Histidine was the most distinctive residue of the site, where it formed a cluster on the helices of the target, a metal-dependent hydrolase from Bacteroidota. All structures and effects on binding described here came from computation, and none was measured.

Target sequence: MNDLELLKYPIGRFAMPTKITDEDVQEYIKILENLPTELTKTVENFDDEKFNTPYRENGWTVQQVITHVAEAHSIAYVRFKQGLEENKIVAKLHNEKKVSDYSGIKNTAVQKALQTITNVHDNWVLDLKSLSEQQLKLSFFYPDAGRQMSLPEFLAIFAWHSKHHFAHIKSLKDRMEW

Starting sequence of the 63-residue minibinder: SLDHLSPAERRRRIRQIVEDILEHNAAEGLSEEGAMRVAREKYGGELDASDLELAREIIRELL

Folding the sequences together gives this model.
């Protein structure tokens, strides 16, 4: 793997597992649960210069990565809720907007993106934890991929996507010794 | 708009855009259709129709 490939894919390219166990699903849920806190903590001391730093030459800036995660995971959560409706499951409403403390982050766009990620992931995890073991194996049509997808496959994608972009930022932070 | 670039520079820019899309494409799935949707939605102001067709060709090569 060359240096550029490692910068682009710090945890490797996504490969859908051949078999996804119940333990894997619980790990995916844990990854989703931890992302908002881990991401916020990682960037809590960043100033605008750091937020405007690309994670690789000609890559996205830290701010762009965080904004992308907020957008992508908001869409994913909508798809997940539509999948529950498709399977006639009434999701509990966990819609309270929890006020998070981003006082160390002056960048308004990043604050808003982190708040979005926190709200989406918190509600998503609560919904996931309310599902029975059998319901966690449901399938639904995923329009973005144009096919039926199982919930375990869907979670594998977004657990990887969470770690993938977290690793972009964390690896940059470590390389720059911030 | 890429109209100010030479043909070689234009192709390099479009390849860079495609590589960035594939790098970040989990929400759209790992498909040509998903990647093209992102290209049109996020870069449609920069890429004209011929640029988008070249982007599709490059996506096919990289997938």
């Amino acid at each position: 793997m060359n240096d550029l490939e490692l910068l682009k894919y710090p945890i490797g390219r996504f490969a859908m597992p051949t078999k996804i166990t119940d333990e894997d699903v619980q790990e995916y849920i844990k990854i989703l649960e931890n992302l908002p806190t881990e991401l916020t903590k990682t960037v809590e001391n960043f100033d605008d210069e750091k937020f405007n730093t690309p994670y690789r030459e000609n890559g996205w800036t830290v701010q762009q990565v965080i904004t992308h995660v907020a957008e992508a995971h908001s869409i994913a959560y909508v798809r997940f809720k539509q999948g529950l409706e498709e399977n006639k499951i009434v999701a509990k409403l966990h819609n309270e907007k929890k006020v998070s403390d981003y006082s160390g982050i002056k960048n308004t766009a990043v604050q808003k993106a982190l708040q979005t990620i926190t709200n989406v992931h918190d509600n998503w995890v609560l919904d996931l934890k309310s599902l029975s073991e059998q319901q966690l194996k449901l399938s639904f049509f995923y329009p973005d991929a144009g096919r039926q997808m199982s919930l375990p496959e869907f979670l594998a994608i977004f657990a990887w996507h969470s770690k993938h972009h977290f690793a972009h930022i964390k690896s940059l932070k470590d390389r720059m010794e911030w | 708009s890429l109209d100010h670039l030479s043909p070689a520079e234009r192709r390099r820019r479009i390849r860079q855009i495609v590589e960035d899309i594939l790098e970040h494409n989990a929400a759209e799935g790992l498909s040509e259709e998903g990647a093209m949707r992102v290209a049109r939605e996020k870069y449609g102001g920069e890429l004209d129709a011929s640029d988008l067709e070249l982007a599709r060709e490059i996506i096919r090569e990289l997938l």

Each variant was compared with the parent sequence, meaning the best design up to that point.

The first variant carried E23F, in the binder's first helix. The starting design had no reliable predicted pose, so Glu23 had no assignable contacts. The edit was expected to weaken binding and was dropped. The variant also lacked a reliable pose, leaving the decline unexplained.

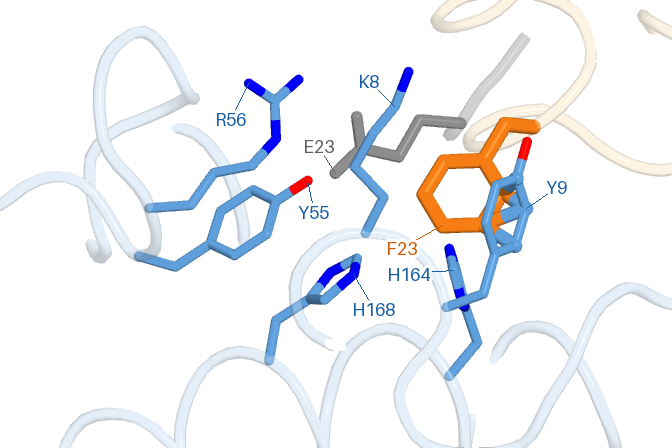
E23F near target Lys8, Tyr9, Tyr55 and Arg56, with the old side chain in gray, the new one in orange and target residues in blue. The close-ups each come from a single predicted structure, whose polar contacts are dashed; the text follows the consensus of the predictions, so the two can differ.

E33K reversed a charge in the binder's third helix, where the contacts of Glu33 were likewise unknown. The model expected binding to rise, and the edit was kept. The complex now had a credible pose, but Lys33 made no consistent contact with the target. Any benefit was probably indirect, perhaps through the binder's overall charge.

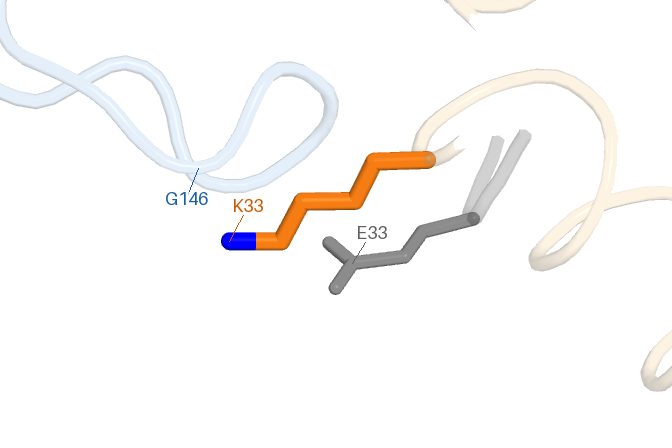
E33K near target Gly146.

L22I and N25G were made together. Binder Leu22, in the first helix, had grazed target Tyr9, and Asn25, in the following loop, had grazed target His68 and His161. Predicted binding improved relative to the parent sequence, and both edits were retained. Ile22 lightly touched Tyr9 and Arg13, Gly25 lightly touched Trp160 and His161, and binder Ala27 gained packing against target Asp144. The pair may have seated the second helix better, though neither edit could be credited alone.

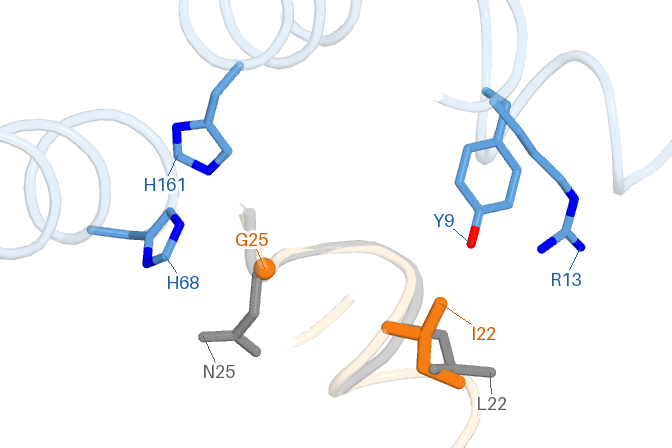
N25G and L22I with target Tyr9, Arg13, His68 and His161.

A26V enlarged an alanine in the binder's second helix that packed against target Phe158 and His161. It was expected to weaken binding greatly and was discarded. Val26 kept the same partners, and binder Glu28 came to rest against target Asp144. The branched side chain may have been too bulky for the space, or less suited to the helix.

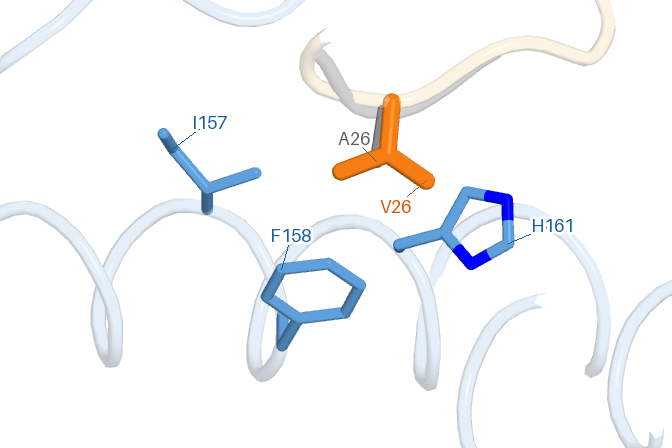
A26V with target Ile157, Phe158 and His161.

E23I replaced a glutamate that was by now well connected. Binder Glu23 packed against target Lys8 and Tyr9, made backbone hydrogen bonds with Tyr9 and His164, hydrogen-bonded to Tyr55 and formed a salt bridge with Arg56. The model expected binding to fall, so the parent sequence stood. Ile23 preserved the packing and the bond to His164, and binder His24 gained packing on Tyr55. The other polar contacts were gone, suggesting that hydrophobic bulk could not replace the carboxylate.

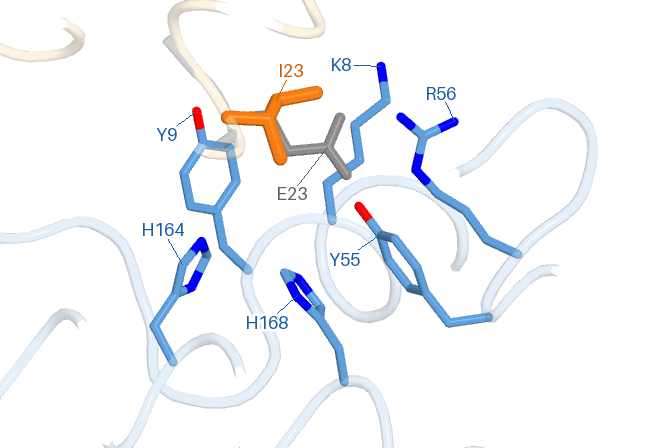
E23I with target Lys8, Tyr9, Tyr55, Arg56 and His164.

A27G removed a methyl group in the binder's second helix that lay against target Tyr142, Asp144 and Ala145. Predicted binding persisted essentially unchanged, and the edit was not adopted. Gly27 only brushed Tyr142, Asp144 and Ile157, while binder Arg37 approached the like-charged target Arg79. The alanine's packing apparently contributed little.

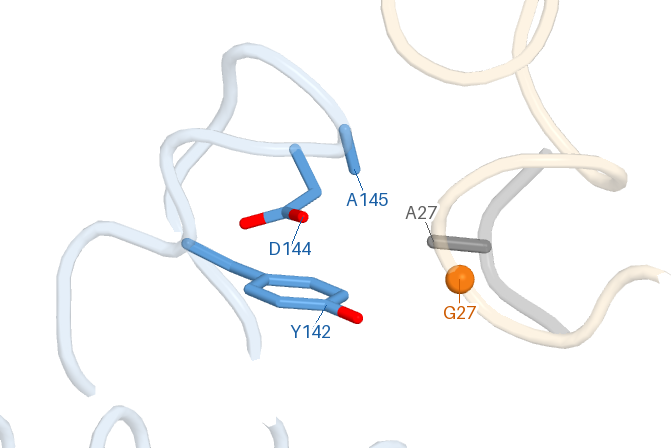
A27G with target Tyr142, Asp144 and Ala145.

K42R altered a lysine in the binder's third helix that formed a salt bridge with target Glu71. It was expected to leave binding about as it was, and the lysine stayed. Arg42 held no lasting contact despite keeping the charge, so the bridge appeared dispensable.

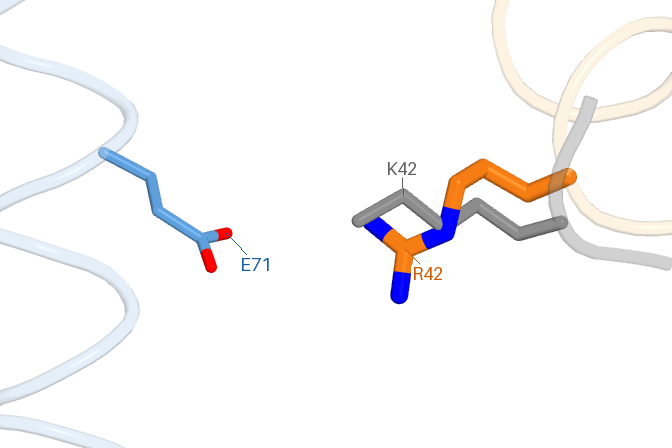
K42R with target Glu71.

E23Y and K42N together replaced the binder residues that paired with target Arg56 and Glu71. The model expected binding to fall steeply, and both were dropped. No reliable pose remained. Earlier variants made the loss of Glu23 the likelier cause, but the edits were not separated.

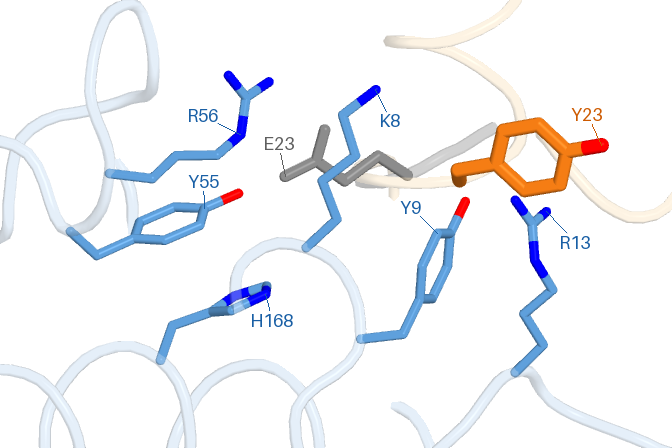
E23Y, laid onto the earlier design's pose, with target Lys8, Tyr9, Tyr55 and Arg56.

H24E was combined with G25Y. Binder His24, at the end of the first helix, hydrogen-bonded to target Tyr55, packed against Trp60 and His165, and made backbone hydrogen bonds with His68, His161 and His165. Gly25 lay lightly against Trp160 and His161. Predicted binding deteriorated sharply, and the pair was rejected. The model could no longer place the binder with confidence. Losing the well-connected histidine was a plausible cause, although this variant alone could not exclude the added tyrosine.

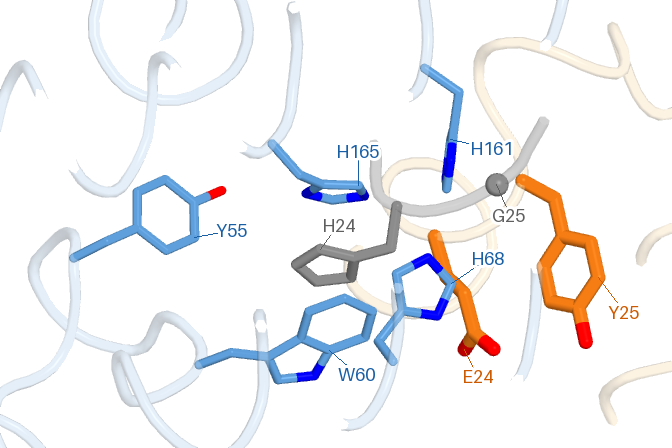
H24E and G25Y with target Tyr55, Trp60, His68, His161 and His165.

G34N added a side chain in the binder's third helix, where Gly34 just reached target Asp144. It was expected to weaken binding greatly and was not kept. Asn34 still only grazed Asp144, but the pose shifted. Binder Glu19 lost a salt bridge with target Lys8, binder Glu23 lost its backbone bond with Tyr9, and binder Ala26 moved from Phe158 to Trp160. Binder His24 gained packing on Tyr55, while binder Glu41 neared the like-charged Glu71. The side chain probably obstructed a close approach that glycine allowed.

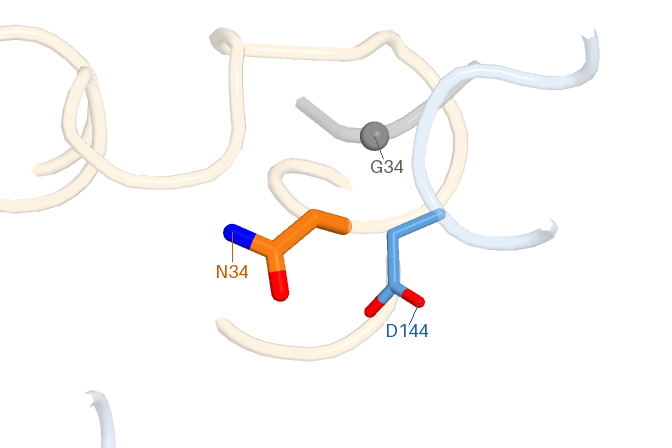
G34N with target Asp144.

A26G removed the binder methyl group that packed against target Phe158 and His161. The model expected binding to fall substantially, and the alanine stayed. Gly26 made only glancing contact with Ile157, Trp160 and His161, and binder Ala27 slid from target Asp144 to Ile157. Taken with A26V, this suggested that alanine both fitted the space and supported the helix better than either alternative.

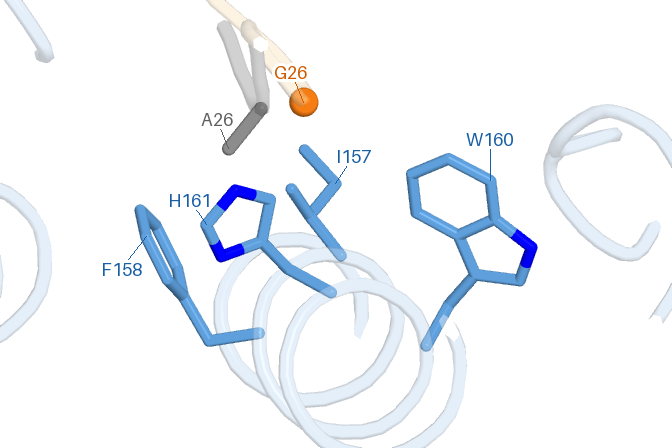
A26G with target Ile157, Phe158, Trp160 and His161.

E23Q kept the shape of binder Glu23 but removed the charge that paired with target Arg56. Predicted binding deteriorated sharply, and the edit was discarded. Gln23 still packed against Lys8 and Tyr9 and bonded to Tyr55 and His164, but the salt bridge became a neutral hydrogen bond and the backbone bond with Tyr9 disappeared. The charge itself therefore seemed important, although the contacts did not explain why glutamine fared worse than isoleucine.

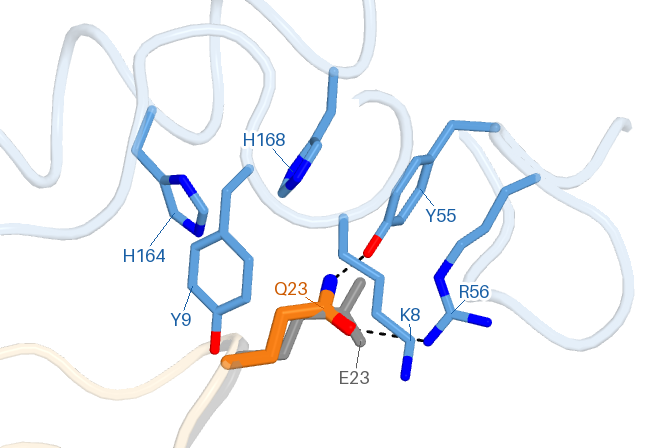
E23Q with target Lys8, Tyr9, Tyr55, Arg56 and His164.

S31F changed a serine in the loop between the binder's second and third helices that skimmed target Asp144 and Ala145. It was expected to improve binding greatly and entered the parent sequence. Phe31 packed against both residues and reached Met149. Binder Gly34 gained a backbone-to-backbone hydrogen bond with Asp144, while binder Glu23 lost its packing on Tyr9. The ring probably covered nonpolar surface beyond the serine's reach and steadied the adjoining backbone.

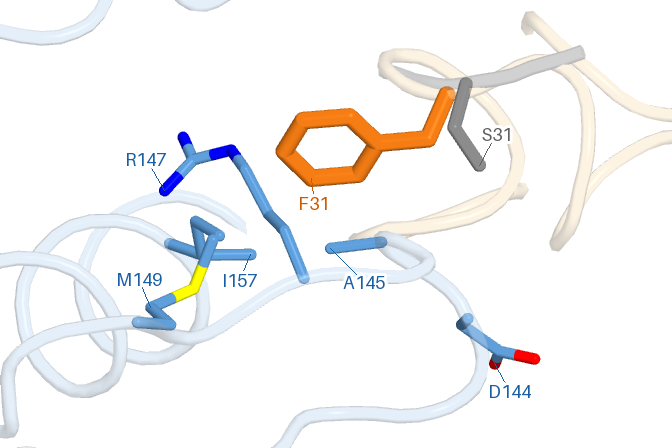
S31F with target Asp144, Ala145, Arg147, Met149 and Ile157.

H24E was then paired with F31S, replacing the binder histidine set among target Tyr55, Trp60 and His165 and the phenylalanine resting on Asp144, Ala145 and Met149. The model expected binding to fall steeply, and neither edit was kept. No dependable pose was found. Because the previous parent sequence had docked with Ser31 and differed from this variant only at position 24, the loss of pose pointed to H24E. A carboxylate probably suited this aromatic, histidine-rich patch poorly.

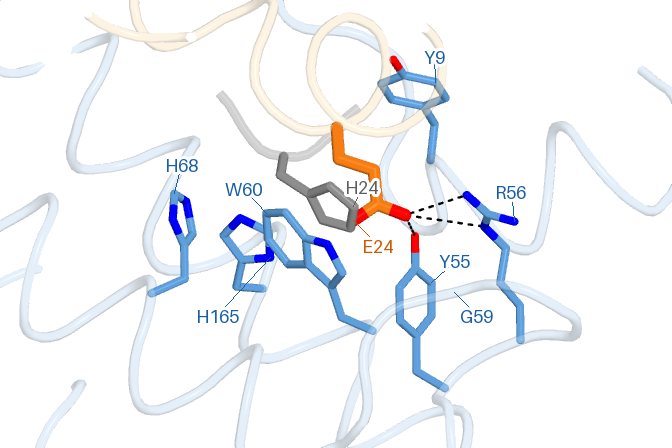
H24E with target Tyr55, Trp60, His68 and His165.

G25Y was tested alone, at the binder loop glycine that grazed target Trp160 and His161. Predicted binding remained about level, and the glycine was retained. Tyr25 packed against target Trp60 and His68. Binder His24 gained contact with Gly59 but lost its bond with His161 and its packing on His165. Binder Ala26 moved from Phe158 to Trp160, and binder Ala27 took up Phe158. Gains and losses seemed to cancel, further implicating H24E in the earlier pairing with G25Y.

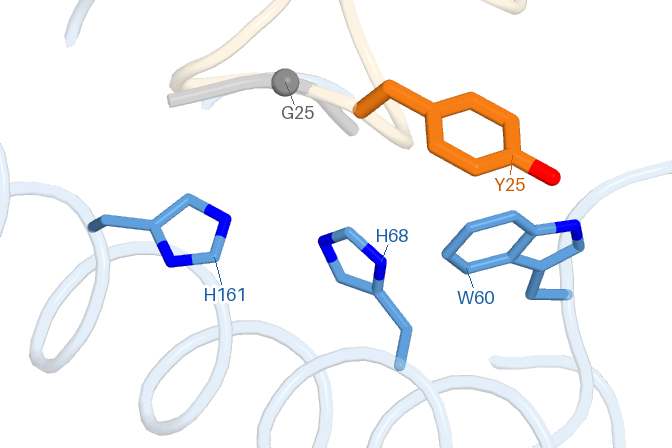
G25Y with target Trp60, His68 and His161.

E23M and R37E changed two salt-bridging binder residues: Glu23, paired with target Arg56, and Arg37 of the third helix, paired with target Asp144. The combination was expected to weaken binding greatly and was rejected. The variant had no trustworthy pose. Methionine could not pair with Arg56, and Glu37 might have repelled Asp144, but their shares of the loss were unresolved.

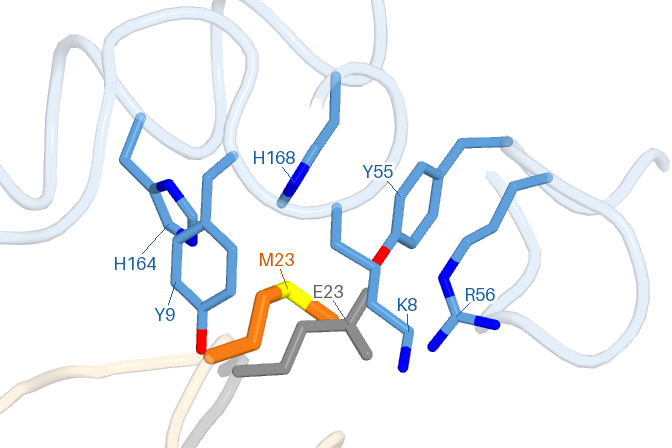
E23M with target Lys8, Tyr9, Tyr55, Arg56 and His164.

I22L was combined with H24Q. Binder Ile22 had brushed target Tyr9 and Arg13, and His24 had sat among Tyr55, Trp60 and the target histidines. The model expected binding to fall, and the parent sequence was retained. Leu22 grazed only Tyr9. Gln24 kept the contacts with Tyr55, Trp60 and His68 and added a hydrogen bond to Trp60, but lost the bond with His161 and the packing on His165. Binder Glu23 regained packing on Tyr9, and binder Lys42 lost its bridge to Glu71. Glutamine may have been an incomplete mimic of histidine, though I22L could also have contributed.

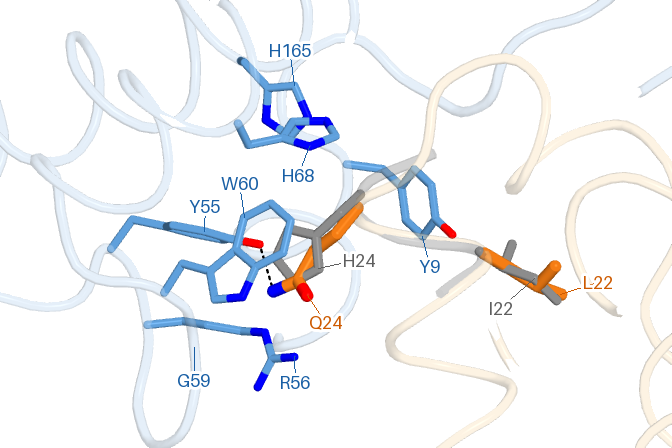
H24Q and I22L with target Tyr9, Tyr55, Trp60, His68 and His165.

The best design overall carried L22I, N25G, S31F and E33K. It had a confidently modelled interface and far better predicted binding than the starting design.

Final sequence: SLDHLSPAERRRRIRQIVEDIIEHGAAEGLFEKGAMRVAREKYGGELDASDLELAREIIRELL

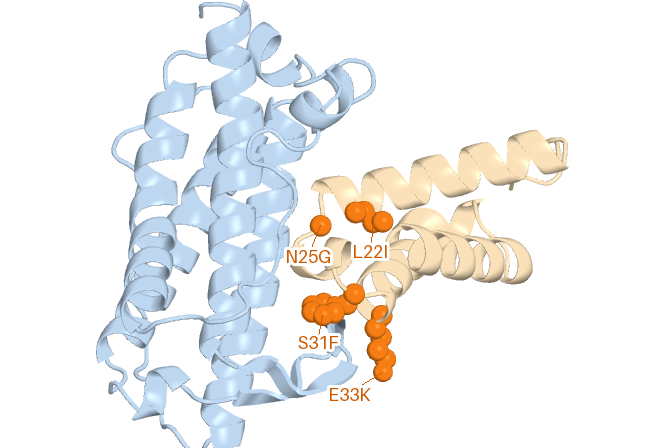
The whole final complex, with the target in pale blue, the binder in pale orange and side chains that differ from the start as orange spheres.

The predictions favored a binder anchored by glutamate at position 23, facing target Tyr55 and Arg56, and histidine at 24, lying between Trp60 and the histidine cluster. They also favored alanine at 26 against target Phe158 and His161, a large nonpolar ring at 31 over Ala145 and Met149, and glycine at 34, where the backbone met Asp144. Binder Asp20 and Arg37 formed salt bridges with target Arg56 and Asp144, and binder Leu30 packed against Phe14 and Ile157, but none of these was tested alone. Lysine was preferred to glutamate at 33, where it ultimately lay against target Gly146. Positions 25, 27 and 42 tolerated the single edits tried. The predictions argued against removing the charge at 23, placing an acid at 24, enlarging or shrinking the alanine at 26, and crowding target Asp144 with a side chain at 34.